# Side-chain changes in a minibinder for a DUF1653 protein

The target is a DUF1653 domain-containing protein from Oscillospiraceae.

Target sequence: MAGRRICAGYYRRYDGKTVYVISTATDADTGEEIVIWTTYPFADVPRYCTSSKKSFCSFMEVNGERRAKYKRLMNMKISEAAIERLEDEGFRGPVRKRHCR

Starting binder: SMSFPEFIDSQVQRIKKVRKADPGEGLRLLRAFRRLVEAILADPSSSEEEKMFAQENLDHLTRIFAQ

Structure prediction before any mutation:
Amino acid sequence: MAGRRICAGYYRRYDGKTVYVISTATDADTGEEIVIWTTYPFADVPRYCTSSKKSFCSFMEVNGERRAKYKRLMNMKISEAAIERLEDEGFRGPVRKRHCR
Amino acid sequence: SMSFPEFIDSQVQRIKKVRKADPGEGLRLLRAFRRLVEAILADPSSSEEEKMFAQENLDHLTRIFAQ
Repeated sequence: MAGRRICAGYYRRYDGKTVYVISTATDADTGEEIVIWTTYPFADVPRYCTSSKKSFCSFMEVNGERRAKYKRLMNMKISEAAIERLEDEGFRGPVRKRHCR
Repeated sequence: SMSFPEFIDSQVQRIKKVRKADPGEGLRLLRAFRRLVEAILADPSSSEEEKMFAQENLDHLTRIFAQ
């Protein structure tokens, strides 16, 4: 079942690749909702791709198992030990922020 | 709060920026990031998706620094 809303963010594609969803848009000619994304890690010269929302939210079979074509990478927490190590090395810790913009 | 991918990417972008201004400091940050990724890979509470995302970014940075 397709999600009700496609949030900007990082998604795992069924083939293991990662993409970044920039936004959705409406095709002015057809009225179809589309998803605009780019490859990740980000290239120096970005390559923008589109997919219909229906296709983006659809499922496929991989090795006999039903899988979402794209799954959002969210709700993954960083361990306290990893955060502490980052701060010891001069990296900035996570800023608390919820949901899609 | 920032999600795990947003957090990792923000550090990667910072390392790239620092590298351009100060390559020695950039390399120090890359080495620290490698240690972070190794800690994530060794942490049984980290999901396979977190491990893959972290490793993917370490590989990316390593290639950039080799240029």

All structures and outcomes here are computed predictions, and real binding may differ.

## The binder's N-terminal loop and three helices

Problem 1. Does the binder change Met2→Phe strengthen, weaken or preserve predicted binding?

Solution. It roughly preserves it. Met2, in the N-terminal loop, rests against the target's Pro94. Phenylalanine keeps that contact and reaches the target's Ile78, but the binder's Phe7 loses Ile78, so the gain and loss may cancel. The reference, meaning the best design so far and the basis of each round, remains the starting binder.

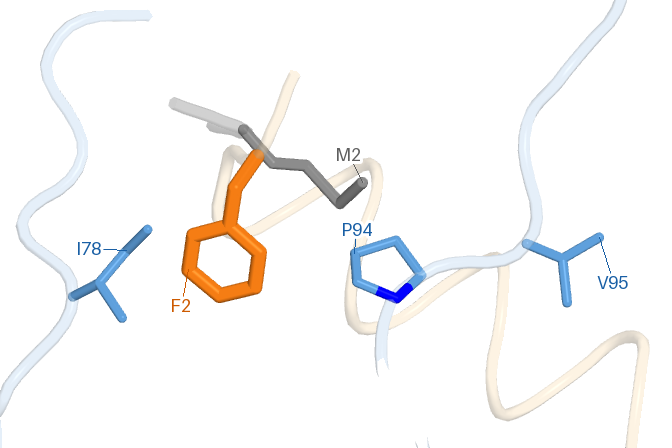
Met2→Phe near the target's Ile78 and Pro94, with the old side chain gray, the new one orange and target residues blue. Throughout, dashed lines are the polar contacts of just the one model drawn; the description keeps to bonds found in a majority of the models.

Problem 2. After Glu49→Lys, is the binder expected to attach better?

Solution. No, far less well, and the model cannot place it reliably. Glu49, in helix 3, lies against the target's Leu73 and hydrogen-bonds through its backbone to the target's Arg12. Lysine could offer the same backbone bond, so repulsion from the positive arginine is a likelier cause. The reference stays.

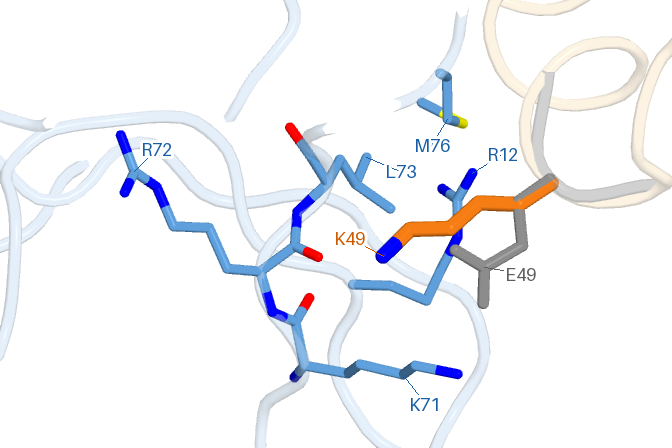
Glu49→Lys, overlaid on the reference pose, near the target's Arg12 and Leu73.

Problem 3. How would Phe33→Leu affect the modelled interaction?

Solution. It would weaken it greatly, leaving the binder's position uncertain. Phe33, in helix 2, only grazes the target's Phe91, too little to explain the loss. The ring may instead support the binder's own fold. It is retained.

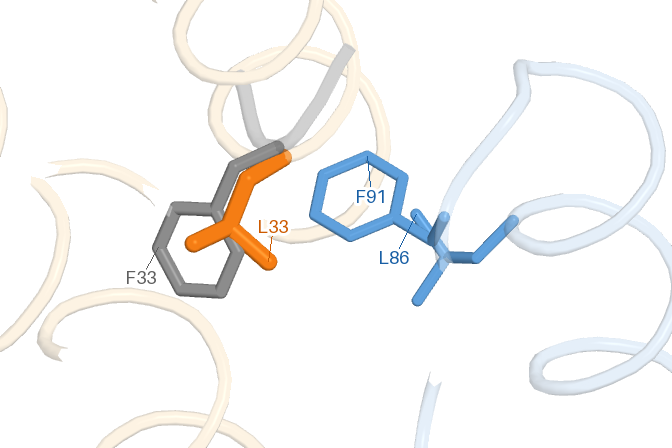
Phe33→Leu near the target's Leu86 and Phe91.

Problem 4. Is complex formation predicted to be favored or disfavored by Asn57→Val?

Solution. Strongly disfavored, with no dependable bound arrangement. Asn57, in helix 3, both touches and hydrogen-bonds to the target's Tyr40. Valine is similar in size, but its side chain cannot hydrogen-bond, which probably matters here. Asn57 stays.

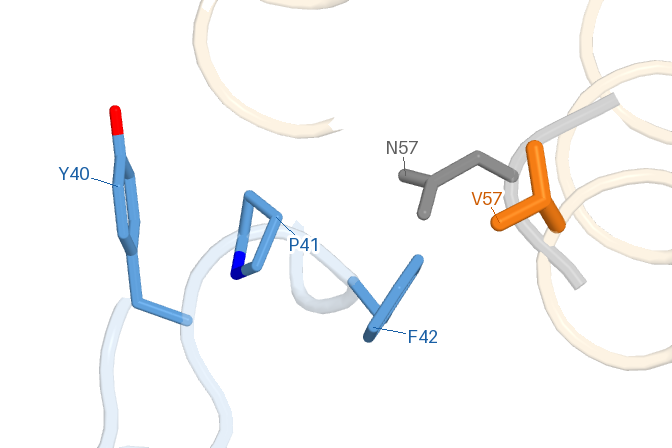
Asn57→Val near the target's Tyr40 and Pro41.

Problem 5. What is the best estimate of the effect of Ile15→Ser on binding?

Solution. Binding weakens sharply, by this estimate, and the docking becomes doubtful. Ile15, in helix 1, joins the binder's Gln11, Leu29 and Ala32 around the target's Phe91. Small, polar serine presumably leaves a gap beside that hydrophobic ring. The change is dropped.

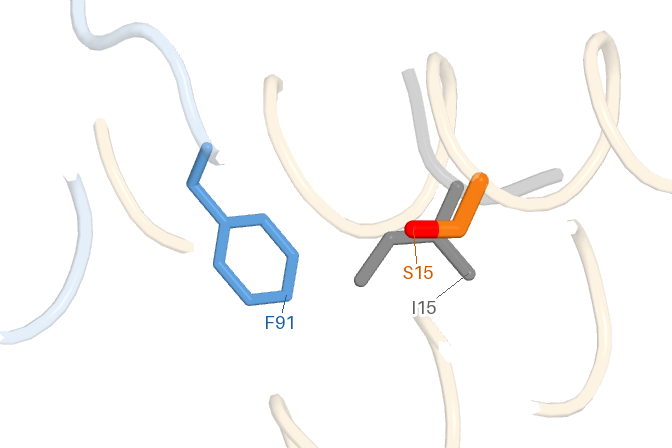
Ile15→Ser beside the target's Phe91.

## Around the target's Tyr40 and Pro41

Problem 6. Does the modelled binder attach better after His60→Gln?

Solution. No, it attaches less well in the model, and its placement is unsure. His60, in helix 3, leans on the target's Pro41. A flat aromatic ring often sits well against proline, and flexible glutamine may be a poor substitute. His60 is kept.

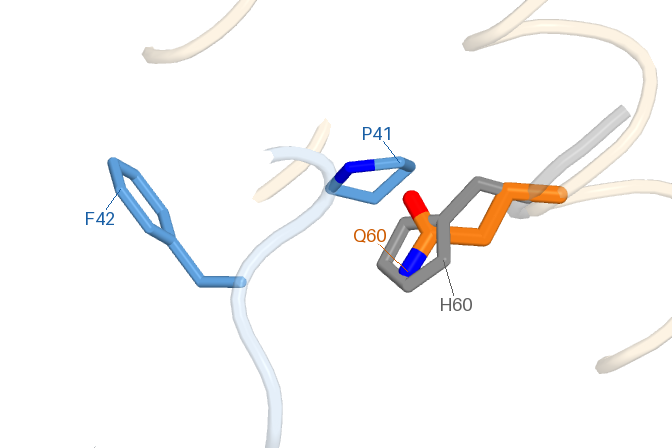
His60→Gln near the target's Pro41 and Phe42.

Problem 7. What would Phe53→Tyr do to the predicted interaction?

Solution. It would weaken it severely, and no trustworthy complex emerges. Phe53, in helix 3, nestles among the target's Tyr10, Thr18, Tyr40 and Leu73. Tyrosine adds only a hydroxyl, which suggests that this pocket lacks room or a bonding partner for it. The reference is unchanged.

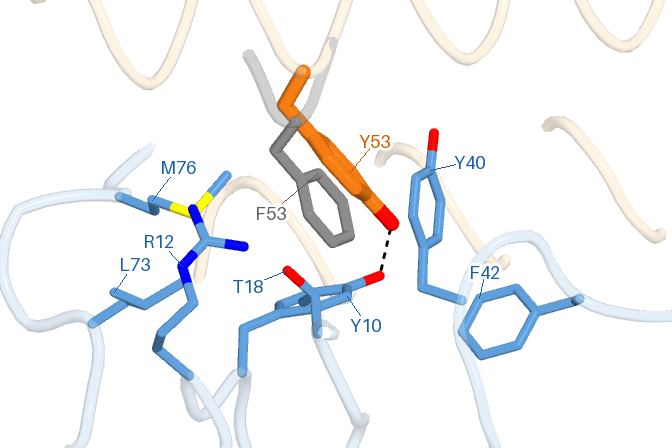
Phe53→Tyr among the target's Tyr10, Thr18, Tyr40 and Leu73.

Problem 8. Does Asp9→Met favor or disfavor the computed complex?

Solution. It disfavors it heavily, and the binder's location is unresolved. Asp9, in helix 1, touches the target's Tyr10 and Tyr40 and hydrogen-bonds to both. A short carboxylate suits tyrosine hydroxyls, whereas longer, nonpolar methionine is unlikely to replace those bonds. Asp9 remains.

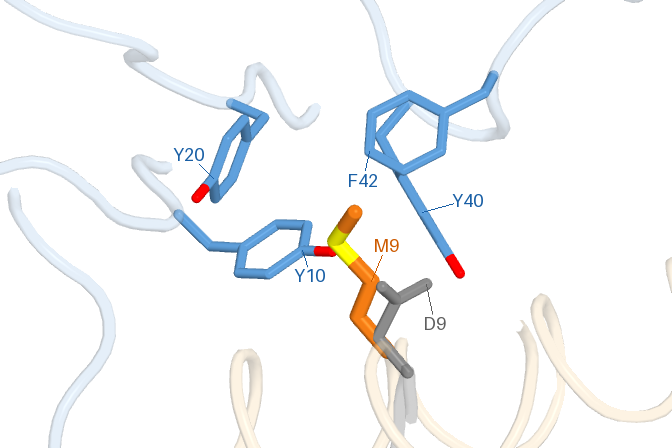
Asp9→Met near the target's Tyr10 and Tyr40.

Problem 9. Is Asn57→Ile estimated to strengthen, weaken or preserve binding?

Solution. It weakens it greatly, by this estimate, without a credible docking. Like valine, isoleucine is branched near the backbone and cannot supply asparagine's hydrogen bond to the target's Tyr40. Extra hydrophobic surface apparently does not compensate, and the change is discarded.

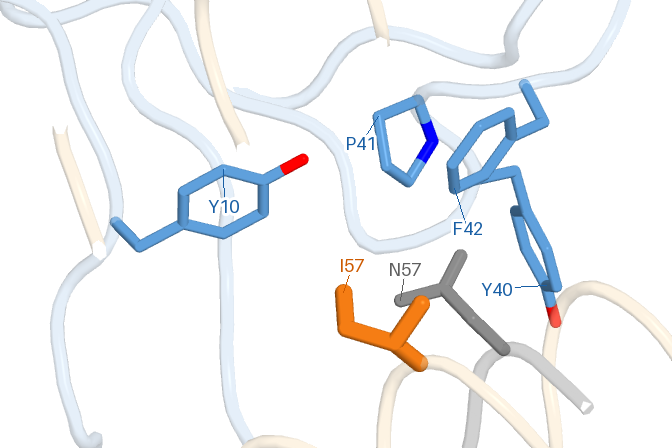
Asn57→Ile near the target's Tyr40, Pro41 and Phe42.

Problem 10. With Glu56→Val, is attachment predicted to improve?

Solution. No, it declines, and the bound geometry is uncertain. Glu56, in helix 3, forms a salt bridge with the target's Arg12, hydrogen-bonds to its Thr18 and touches its Pro41. Valine probably lacks both the reach and the polar tip that this surface needs. The reference stands.

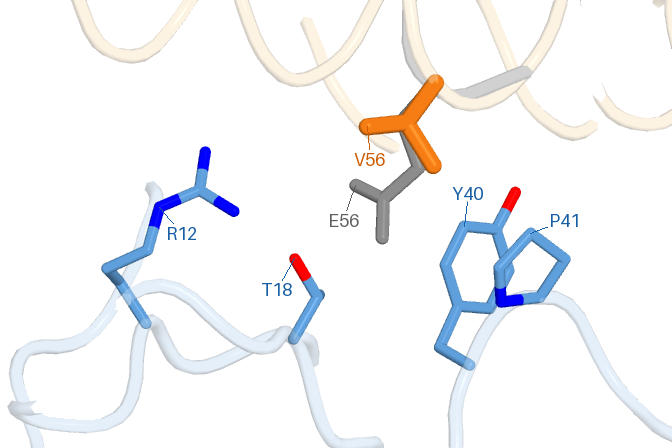
Glu56→Val, overlaid on the reference pose, near the target's Arg12, Thr18 and Pro41.

Problem 11. How would Glu56→Tyr alter the computed interaction?

Solution. It would weaken it greatly, with no reliable placement. Tyrosine can hydrogen-bond, but its bulky, rigid ring may not fit where slender glutamate reaches the target's Arg12 and Thr18. Polarity alone seems insufficient, and this change is set aside.

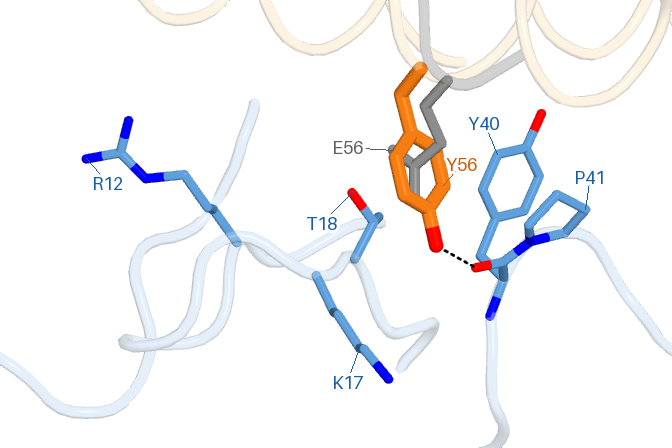
Glu56→Tyr near the target's Arg12, Thr18 and Pro41.

Problem 12. Is the predicted complex favored or disfavored by Asn57→Pro?

Solution. Disfavored, and its structure is in doubt. Proline removes the amide that bonds to the target's Tyr40 and could also bend helix 3. The loss is nevertheless smaller than with valine or isoleucine, which the contacts do not explain. Asn57 stays.

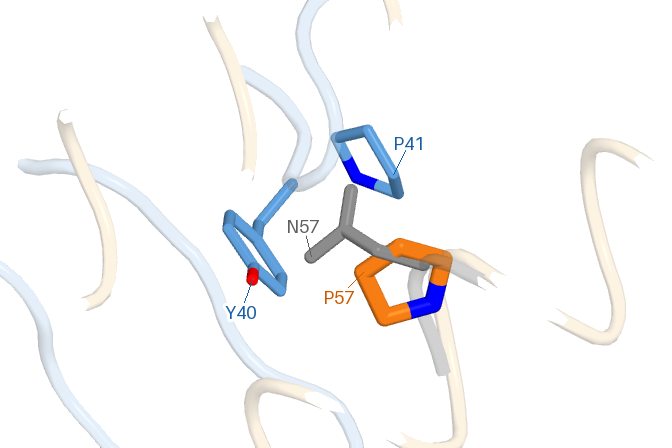
Asn57→Pro near the target's Tyr40 and Pro41.

## Beside the target's Phe91, Met76 and Tyr40

Problem 13. Does Phe33→Asn strengthen, weaken or preserve estimated binding?

Solution. It weakens it, by this estimate, and the model is unsure where the binder sits. Phe33 has only marginal contact with the target's Phe91, so a structural role within the binder is again plausible. Why polar asparagine costs less than leucine is unclear. The reference keeps Phe33.

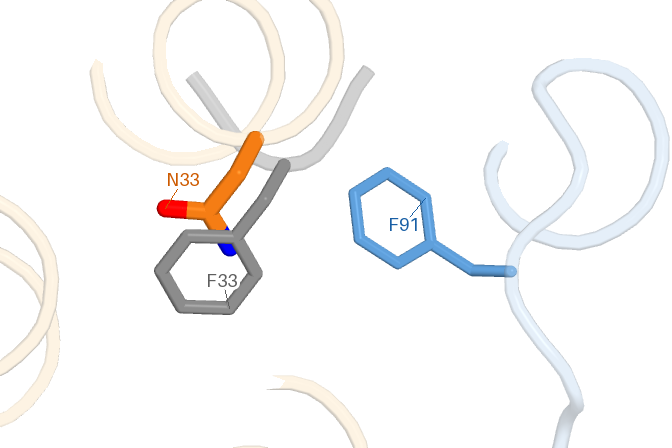
Phe33→Asn near the target's Phe91.

Problem 14. After Glu50→Gln, should the binder attach better than before?

Solution. Yes, it is predicted to attach better. In helix 3, glutamine does what glutamate did, lying against the target's Met76 and hydrogen-bonding to the backbone of its Lys77. These unchanged contacts do not explain the gain, though a neutral amide may be easier to shield from water than a carboxylate. The Gln50 design becomes the reference.

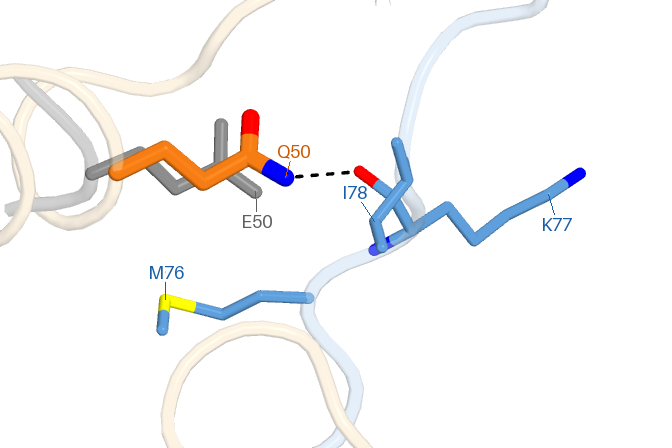
Glu50→Gln near the target's Met76, Lys77 and Ile78.

Problem 15. How would Asp9→Glu affect the predicted interaction?

Solution. It would weaken it. In the current reference, Asp9 hydrogen-bonds to the target's Tyr10 and Tyr40 and touches both, along with the target's Phe42. Glutamate keeps the Tyr40 and Phe42 contacts but loses Tyr10. Since the charge is the same, the extra methylene probably misplaces the carboxylate. Asp9 is retained.

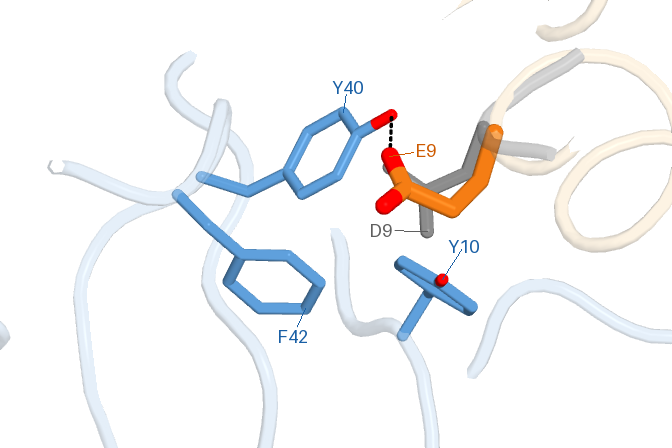
Asp9→Glu among the target's Tyr10, Tyr40 and Phe42.

Problem 16. Does the model favor or disfavor complex formation with Phe33→Ile?

Solution. It strongly disfavors it and finds no convincing arrangement. The faint contact between Phe33 and the target's Phe91 again offers little explanation. With leucine, asparagine and isoleucine all faring worse, the binder may need the ring's size and shape, beyond mere hydrophobicity. Phe33 stays.

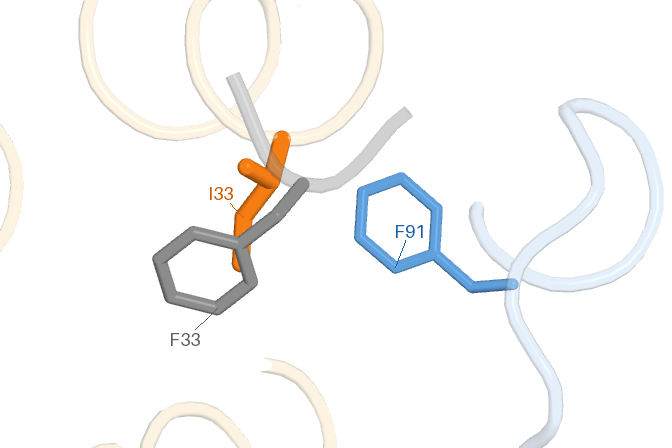
Phe33→Ile near the target's Phe91.

Problem 17. By the model's estimate, does Asn57→Gln strengthen, weaken or preserve binding?

Solution. It weakens it sharply, and the docking is unreliable. Glutamine carries the same amide as asparagine, one carbon farther out. Together with the other changes here, this suggests that the target's Tyr40 needs a hydrogen-bonding group at just the right distance. The reference keeps Asn57.

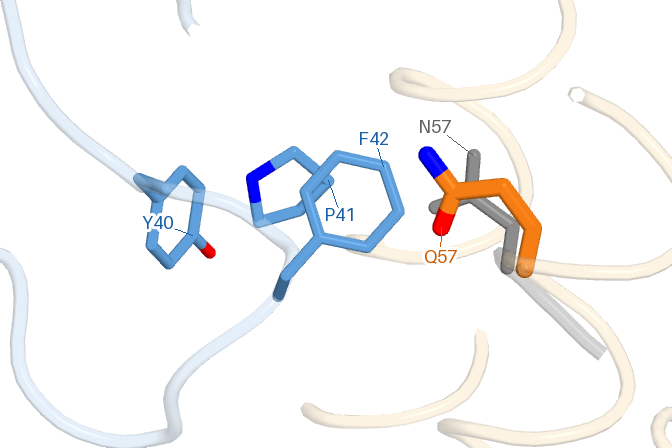
Asn57→Gln near the target's Tyr40, Pro41 and Phe42.

## The target's Met76 loop and Thr18 strand

Problem 18. Is the binder expected to attach better after Pro5→Gln?

Solution. Yes, the prediction is for better attachment. Pro5, early in helix 1, rests against the target's Tyr10 and Met76. Glutamine keeps both contacts and adds hydrogen bonds to the backbone of the target's Met74 and Met76. Proline has no hydrogen to donate, so these bonds are a plausible source of the gain.

Other contacts shift too. The binder's Lys16 gains a salt bridge with the target's Asp44, and its Glu49 reaches the target's Met76. Meanwhile its Phe53 loses the target's Leu73, and its Arg14 nears the target's similarly charged Arg92. Gln5 joins Gln50 in the reference.

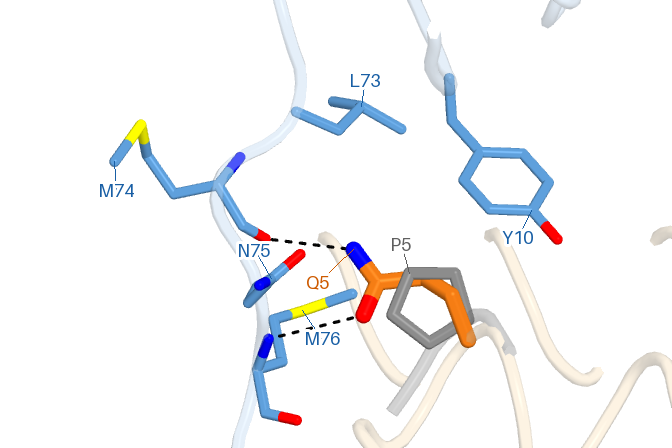
Pro5→Gln near the target's Tyr10, Met74 and Met76.

Problem 19. What would Glu56→Gln do to the modelled interaction?

Solution. It would strengthen it. Glutamine gives up the salt bridge with the target's Arg12, keeps the hydrogen bond to its Thr18 and adds one to the backbone of its Gly16. Elsewhere, the binder's Phe4 loses the target's Ile78.

Glutamine has glutamate's length, but its amide can donate hydrogen bonds as well as accept them. Read alongside valine and tyrosine, this suggests that position 56 depends on a slender, polar side chain more than on negative charge. The change is carried forward.

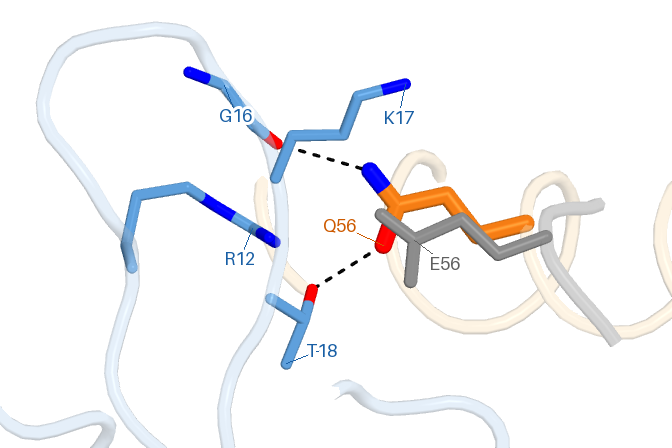
Glu56→Gln near the target's Arg12, Gly16 and Thr18.

## What this target wants from a binder

The best design combines Glu50→Gln, Pro5→Gln and Glu56→Gln. It is predicted to bind far better than the starting binder, and its interface is modelled with confidence.

Final binder: SMSFQEFIDSQVQRIKKVRKADPGEGLRLLRAFRRLVEAILADPSSSEEQKMFAQQNLDHLTRIFAQ

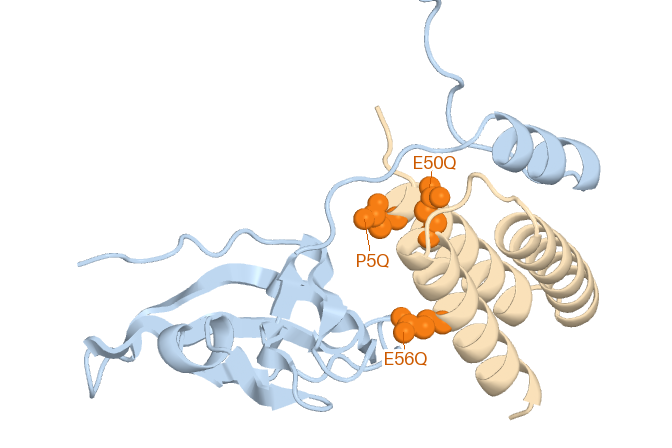
The final complex, with the target pale blue, the binder pale orange and the side chains that differ from the start as orange spheres.

The predictions favor glutamine at binder positions 5, 50 and 56, where a neutral amide reaches the target's backbone at Met74 and Met76, at Lys77, and at Gly16, respectively.

Around the target's Tyr40, they favor short polar side chains at binder positions 9 and 57, aspartate and asparagine. The binder's Phe53 supplies a nonpolar ring against the target's Tyr10 and Tyr40, its His60 covers Pro41, and its Ile15 meets Phe91. The binder's Glu49 forms a salt bridge with the target's Arg12 in the final model, and Phe33 seems worth keeping despite its minimal contact. Position 2 accepts methionine or phenylalanine. The binder's Phe4, Phe7, Leu29 and Leu36 add hydrophobic contacts but are untested.

The predictions argue against longer or nonpolar side chains at 9 and 57, a hydroxyl on the ring at 53, and positive charge at 49. They also disfavor serine at 15, valine or tyrosine at 56, and loss of the ring at 33 or 60.